Designing a nanobody against a Nocardia helix-turn-helix protein

The target is an HTH cro/C1-type domain-containing protein from Nocardia, possibly just one domain of it: MPEQWEFGRRVQAAREALGLSKRRAAELADVSETRWRHLENGWETLRGQKFPIKTTPETVYRVATAVRLDPDELLAVAGFDPQMLHDPEKDGIKSVDLSGLTSGEIDEVRSFIRELKASKRKAK

The starting nanobody, numbered sequentially along its chain, is: QVQLQESGGGLVQAGGSLRLSCAASGSLSSVLLMGWYRQAPGKEREFVAGITGYGGIAYADSVKGRFTISRDNAKNTVYLQMNSLKPEDTAVYYCAVDLRDPDYDYDDDRDAYRYWGQGTQVTVSS

Folding the sequences together gives this model.
């Protein structure tokens, strides 16, 4: 079995310290439980072949928030420049400025986005 | 419906290079895996190289260090650069794409749809 990567070790420790199951942590981060398991491990198996995990700054932010870790520290561990979340136009990523919002307000925004995405999937 | 079109195959001398391309067209939902497989006469189809939707890459041991897979997301195209070719690399090379089922929130190959190209012949002469 491949060794767990440093990102995954930190995330697992924080999740366990909060008493969260992988399923519950994945819900908080708006990712599948399968994706959460892959992010903790650092690898995934597709069609019988093992692949190293790649992720995005957005996903790292969601994971850090779900387990109450500093997003900038996790971004650095995952190999990203922490400034990427503060300059999304350089990456061509559409984003919304969340500065000034409380954690509760951010959670409300996330819930609304999740509902919209679920509605679009079911409509199709 | 997804259609895959491979190109770049041919005849090359041992030690030479070829670059395969696979362009995907049609309704591409969420790509889980794009890959190259090959089948030599009298043998089973085998994995050569793959790249996941998130960019993770894996190679078969027999091609590591000689082949490089890459992907152009804007063109929905995957490439296989084959260097230092050996007669043992002679085979029909197939492109494959796995798409996540849009009705399910799985990030693995459960219920994934796999599409195959028709193949391109690579022949490496000694």
């Amino acid at each position: 079995m491949p060794e767990q990567w440093e990102f995954g070790r930190r995330v697992q420790a924080a999740r366990e310290a909060l008493g969260l199951s992988k399923r519950r942590a994945a819900e908080l981060a708006d990712v599948s439980e399968t994706r959460w398991r892959h992010l903790e491990n650092g690898w995934e198996t597709l069609r019988g072949q093992k692949f190293p995990i790649k992720t995005t700054p957005e996903t790292v932010y969601r994971v850090a928030t779900a387990v109450r870790l500093d997003p900038d520290e996790l971004l650095a561990v995952a190999g990203f420049d922490p400034q990427m979340l503060h300059d999304p136009e350089k990456d061509g990523i559409k984003s919304v400025d969340l500065s000034g919002l409380t954690s509760g307000e951010i959670d409300e925004v996330r819930s609304f986005i999740r509902e919209l995405k679920a509605s679009k999937r079911k409509a199709k | 419906q997804v259609q895959l079109q491979e190109s770049g195959g041919g005849l090359v001398q041992a030690g030479g290079s070829l670059r395969l391309s696979c362009a995907a067209s049609g309704s591409l939902s969420s790509v889980l895996l794009m890959g190259w497989y090959r089948q030599a006469p009298g043998k089973e189809r085998e994995f050569v190289a793959g790249i996941t939707g998130y960019g993770g890459i894996a190679y078969a041991d027999s091609v590591k260090g000689r082949f490089t897979i890459s992907r152009d997301n804007a063109k929905n195209t995957v490439y296989l650069q084959m260097n230092s070719l050996k007669p043992e690399d002679t085979a029909v090379y197939y492109c494959a794409v796995d798409l996540r089922d849009p009705d399910y929130d799985y990030d693995d190959d459960r219920d994934a749809y796999r599409y195959w190209g028709q193949g391109t012949q690579v022949t490496v002469s000694s």

All structures and binding effects here come from computation rather than laboratory measurement.

D108N probably impairs binding, so the starting design remains the baseline. In the binder's CDR3, Asp108 rests against the target's Thr34, while asparagine finds no stable partner. Neighboring Asp107 also loses its hydrogen bond to the target's Ser32. The two side chains are similar in size, which suggests that the carboxylate helps position this loop.

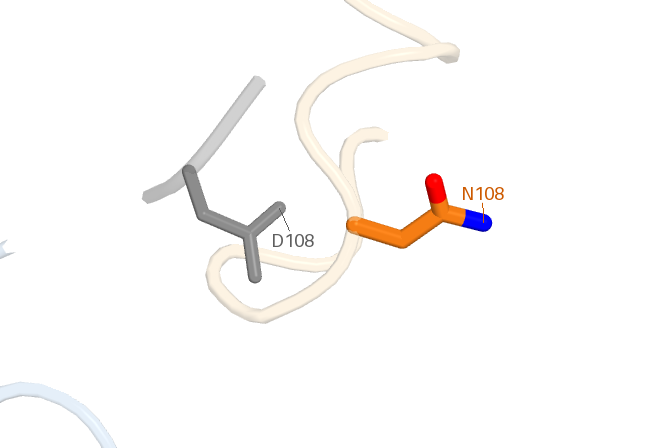
D108N, with the old side chain in gray and the new one in orange; target residues, blue in these close-ups, are too distant to appear. Here and below, any dashes link polar atoms that lie close in one sampled model; some don't hold up in repeat predictions, and the text doesn't count them.

D109I is predicted to be unfavorable and is dropped. The binder's Asp109 touches the target's Leu46 and hydrogen-bonds to the backbone of its Arg47. Isoleucine lies against both but has no polar group to make that bond. Hydrogen bonds from binder residues Asp107 and Ala112 also disappear.

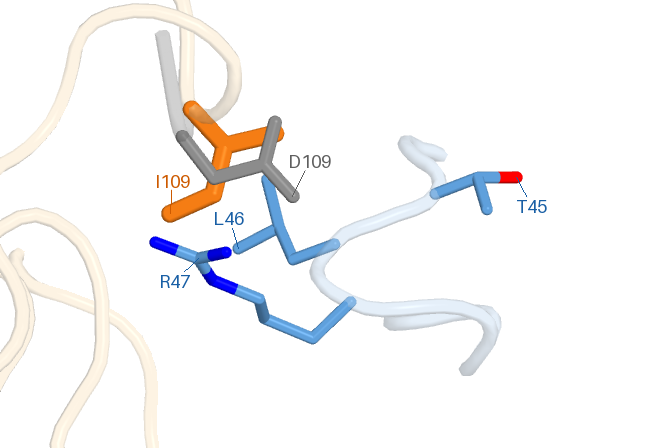
D109I beside target residues Thr45, Leu46 and Arg47.

Y54R gives a tighter predicted binder and becomes the baseline. In CDR2, arginine leans on the target's Arg35 as tyrosine did, despite bringing two positive charges together. The binder's Asp107 gains contact with the target's Thr34, so the benefit may be indirect.

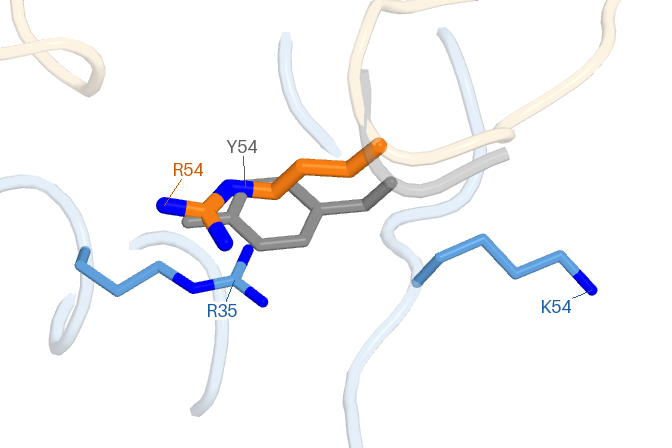
Y54R with the target's Arg35 and Lys54.

Modelled binding falls sharply after L33Q+I51T, and the pair is discarded. No reliable bound pose emerges. Leu33 in CDR1 had nestled against the target's Arg47 and Phe51, while Ile51 in CDR2 only grazed that phenylalanine. Both mutations make a hydrophobic residue polar, and their effects cannot be separated.

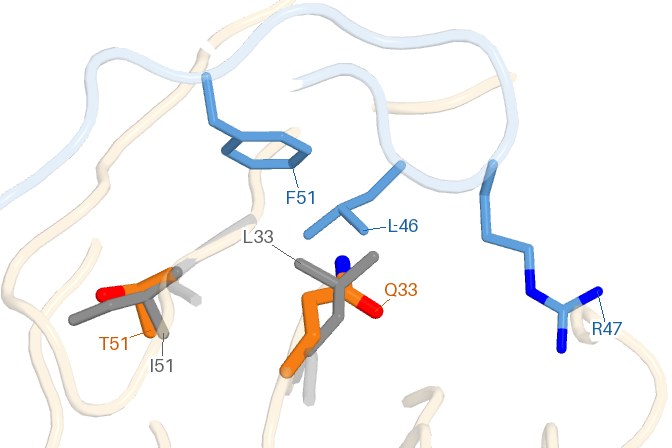
L33Q+I51T laid onto the earlier pose, near target residues Leu46, Arg47 and Phe51.

Once Y113F is made, the predicted interaction is about the same, and the baseline keeps tyrosine. Either ring at this CDR3 position just brushes the target's Arg47, so the hydroxyl appears to contribute little.

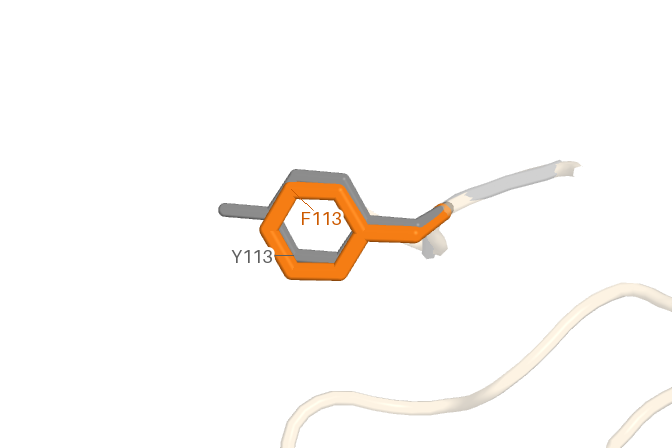
Y113F, with no target residue close enough to draw.

G55Q+A112Q probably weakens binding and is not kept. Position 55 in CDR2 stays marginally in touch with the target's Lys54. In CDR3, Gln112 lacks the backbone hydrogen bond that Ala112 made to the target's Arg47, and Asp107 comes away from the target's Thr34. A larger side chain may displace the loop, though either mutation could be responsible.

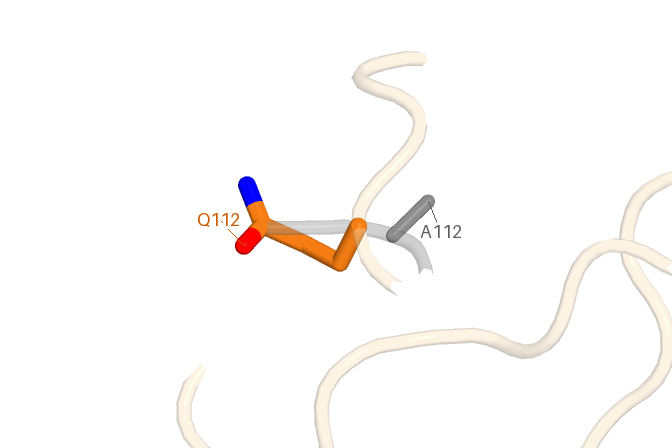
A112Q, with no target residue within drawing range.

D107T is strongly unfavorable in the prediction and is rejected. The binder's Asp107 had hydrogen-bonded to the target's Ser32 and sat against its Thr34 and Arg35. With threonine, which is uncharged and branches close to the backbone, there is no convincing pose. The aspartate looks like an anchor for CDR3.

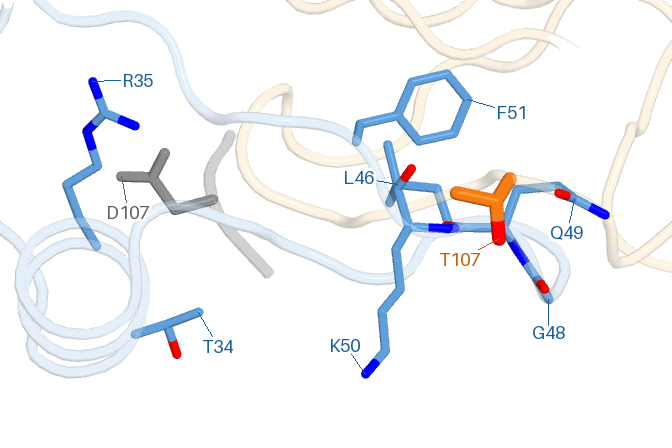
D107T laid onto the earlier pose, with target residues including Thr34, Arg35 and Leu46.

A58R+R114N is expected to bind about as tightly as the baseline, which stays unchanged. In CDR2, Arg58 retains alanine's contact with the target's Phe51 and adds hydrogen bonds to its Gln49 and the backbone of its Lys50. In CDR3, Asn114 removes a positive charge beside the target's Arg47 but gives up most of that contact. Binder residues Tyr37, Tyr115 and Trp116 now engage Arg47, while Ala112 loses its bond to it and Leu32 leaves the target's Leu46. The gains and losses may cancel.

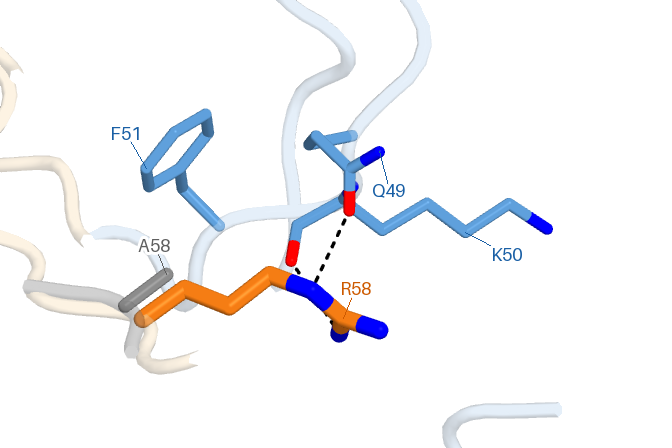
A58R alongside the target's Gln49, Lys50 and Phe51.

Computed binding drops steeply with G55P, so glycine stays. Proline skims the target's Pro52, Ile53 and Lys54, where glycine skimmed only Lys54. Salt bridges form from binder Arg54 to target Glu44 and from binder Asp107 to target Arg37, but Asp107 loses its bond to the target's Ser32. Proline's rigid ring may deny CDR2 a shape that glycine allows.

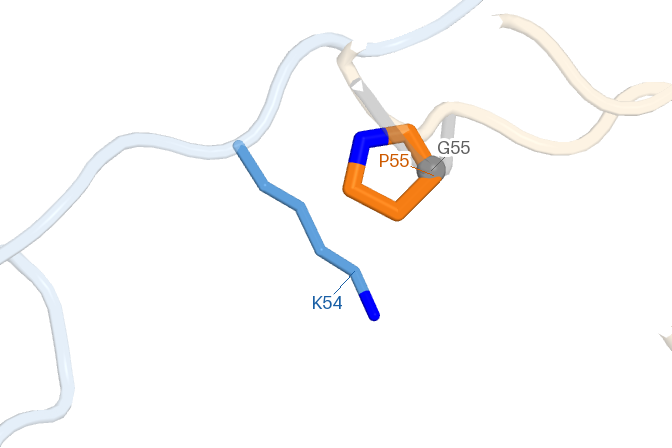
G55P next to the target's Lys54.

With S29D+D101N, the predicted interaction is strengthened, and both mutations join the baseline. Neither position, in CDR1 and CDR3 respectively, holds a lasting contact with the target before or after, and the binder's Leu32 even loses touch with the target's Leu46. The contacts do not explain the gain, and neither mutation can be credited alone.

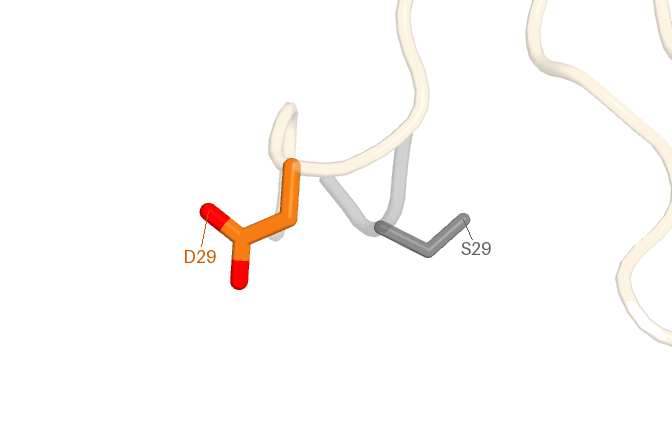
S29D, with no target residue near enough to show.

D108Y probably impairs binding severely and is set aside. In this baseline, the binder's Asp108 only lightly touches the target's Thr34 and Leu46. Tyrosine presses against its His38 and Leu46, but the pose shifts: binder Asp107 loses its bond to Ser32, and binder Asp109 leaves Leu46. As with asparagine, replacing this aspartate seems to unsettle its neighbors.

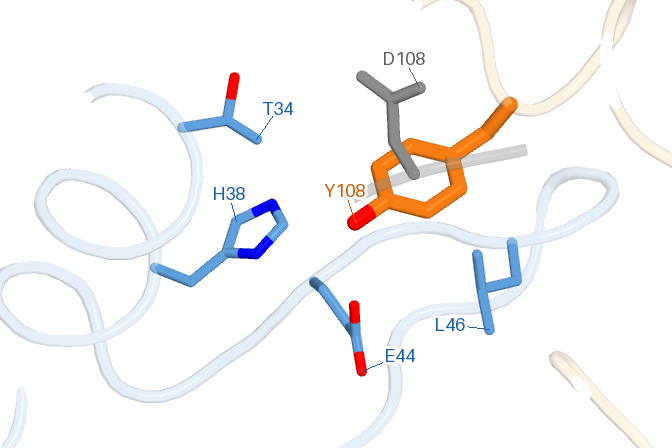
D108Y among target residues Thr34, His38, Glu44 and Leu46.

D111Y is predicted to be favorable and is carried into the baseline. Neither residue at this CDR3 position contacts the target consistently. Elsewhere, the binder's Leu32 returns to the target's Leu46, Arg54 forms a salt bridge with the target's Glu44, and Asp105 hydrogen-bonds to the target's Ser32. Removing a charge from this acidic loop may help it settle.

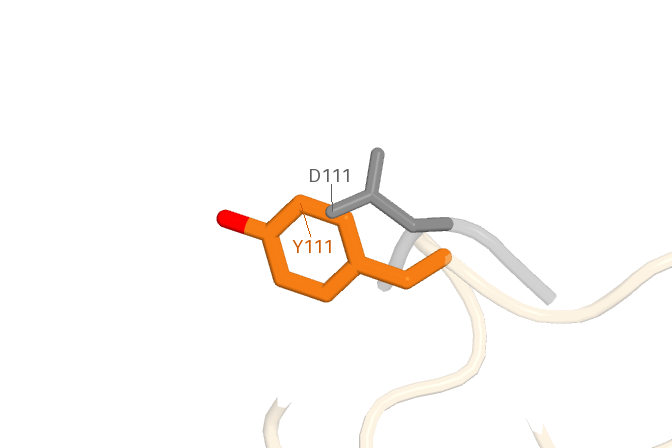
D111Y, with no target residue close enough to appear.

G50I yields a far looser predicted binder and is not adopted. Gly50 in CDR2 lies at the edge of contact with the target's Phe51, and with isoleucine no dependable pose is found. The missing side chain probably leaves room that the target's ring needs.

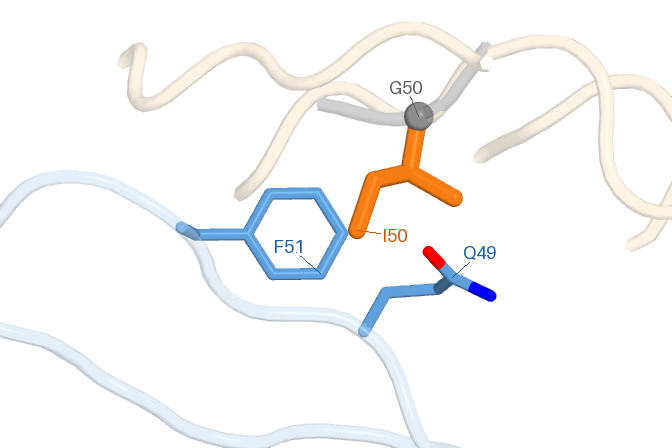
G50I laid onto the earlier pose, beside the target's Gln49 and Phe51.

After D109L, modelled binding moves far downward, so aspartate is retained. Leucine still touches the target's Leu46, but the hydrogen bonds to its Arg47 vanish, from both the binder's side chain and its backbone. Binder residues Leu32, Arg54 and Asp98 also lose contacts. Together with the isoleucine variant, this suggests that hydrophobic contact cannot replace the polar link.

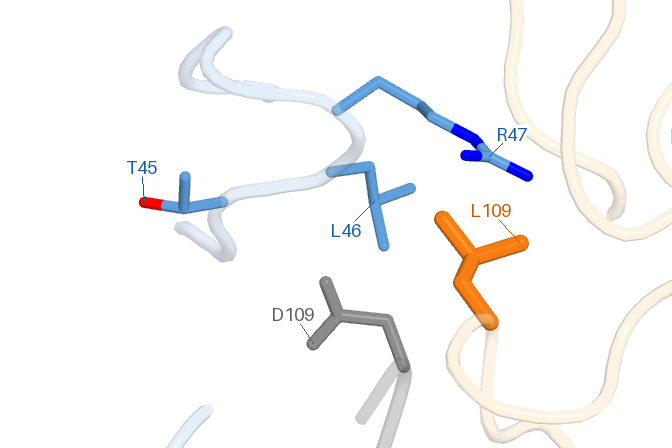
D109L with the target's Thr45, Leu46 and Arg47.

I57D+D105E undermines the predicted interaction, leaving the baseline as it is. Position 57 in CDR2 remains on the fringe of the target's Phe51 and Pro52. In CDR3, Glu105 keeps hydrogen bonds to the target's Ser32 and Thr34 but loses aspartate's snug fit against Thr34 and the bond to its backbone. The binder's Arg54 salt bridge, Leu32 contact and Asp109 backbone bond also go. Glutamate may be too long, although the new charge at 57 could equally be at fault.

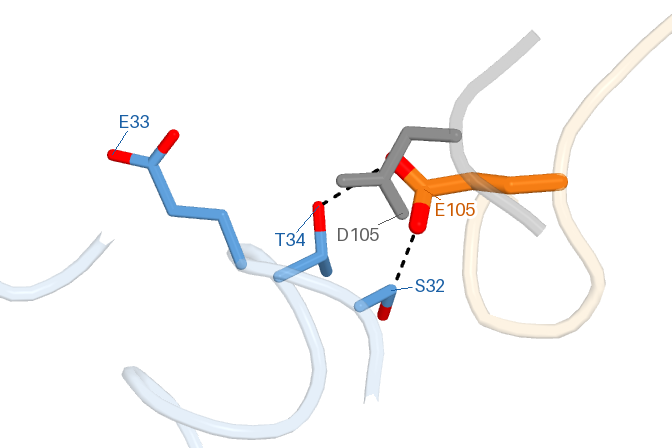
D105E near target residues Ser32, Glu33 and Thr34.

A58K probably impairs binding and is dropped. Lysine adds contact with the target's Gln49 to the existing one with Phe51, but makes neither hydrogen bond seen with arginine. Meanwhile, binder residues Leu32, Arg54 and Asp105 lose their links to the target's Leu46, Glu44 and Thr34 backbone, respectively. Extra length here seems to bring no net benefit.

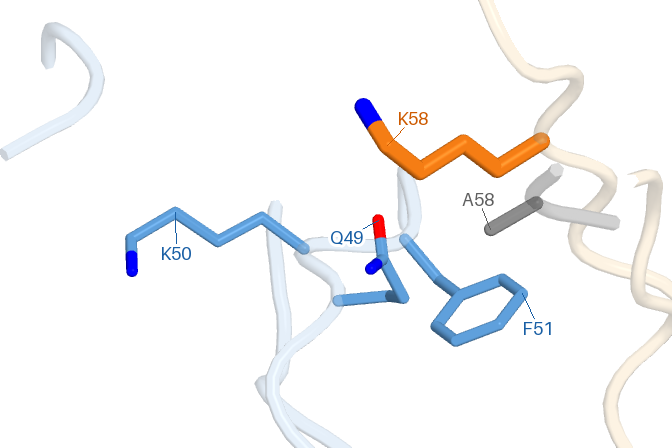
A58K beside the target's Gln49, Lys50 and Phe51.

I51F is unfavorable in the prediction, so the binder keeps Ile51. Both side chains only graze the target's Phe51, but the salt bridge from binder Arg54 to target Glu44 is lost. The isoleucine may matter mainly as support for CDR2.

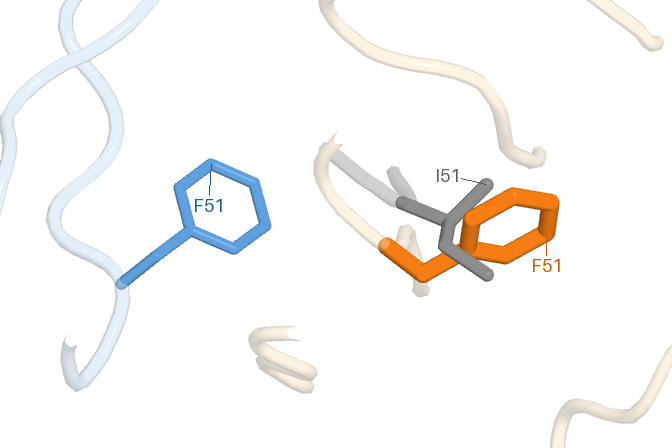
The binder's I51F mutation near the target's Phe51.

G55H makes a looser predicted binder and is not kept. Like glycine, histidine hardly reaches the target's Lys54. The target's Glu44 loses its salt bridge with binder Arg54, though it is also relieved of the nearby negative charge of binder Asp107. Every variant replacing Gly55 fares worse, consistent with a loop that needs glycine's flexibility.

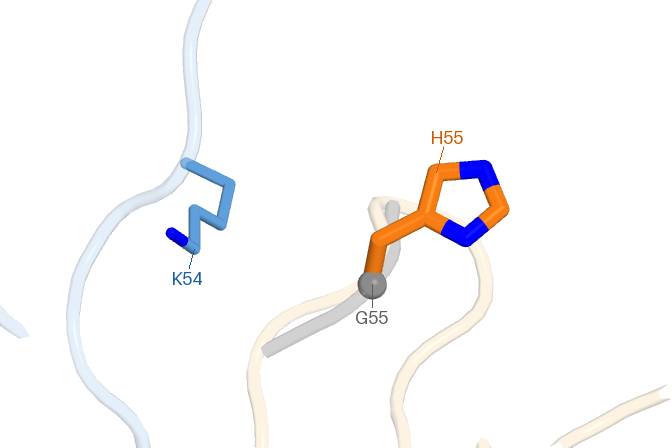
G55H alongside the target's Lys54.

The best design overall combines S29D+Y54R+D101N+D111Y. It is predicted to bind far better than the start, with a confidently modelled interface: QVQLQESGGGLVQAGGSLRLSCAASGSLDSVLLMGWYRQAPGKEREFVAGITGRGGIAYADSVKGRFTISRDNAKNTVYLQMNSLKPEDTAVYYCAVDLRNPDYDYDDDRYAYRYWGQGTQVTVSS

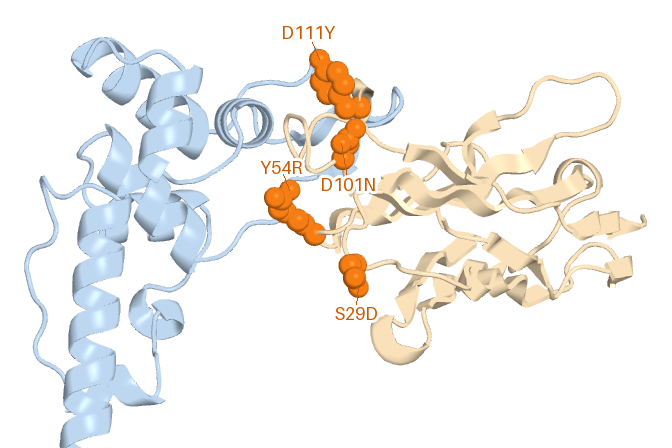
The final complex, with the target in pale blue, the binder in pale orange and the mutated side chains as orange spheres.

For this target, the predictions favor a hydrophobic, closely fitted surface around its Leu46 and Phe51. The binder supplies this through Leu32, Leu33, framework Phe47, Thr52 and Ala58, with Gly50 apparently leaving space. The target's Arg47 takes polar partners: a salt bridge from binder Asp98 and hydrogen bonds from Asp109 and the backbone of Ala112. Short acidic side chains at binder positions 105 and 107 suit the target's Ser32 and Thr34, and Asp108 seems to support them. Arginine at binder position 54 lies against the target's Arg35 and can reach its Glu44.

The predictions argue against bulk at binder position 50, replacing Gly55 or Ile51, and giving up the aspartates at 107 to 109, even for new hydrophobic contacts. They also favor exploring loop positions just outside the interface, such as 111, where a mutation can improve the modelled fit without touching the target.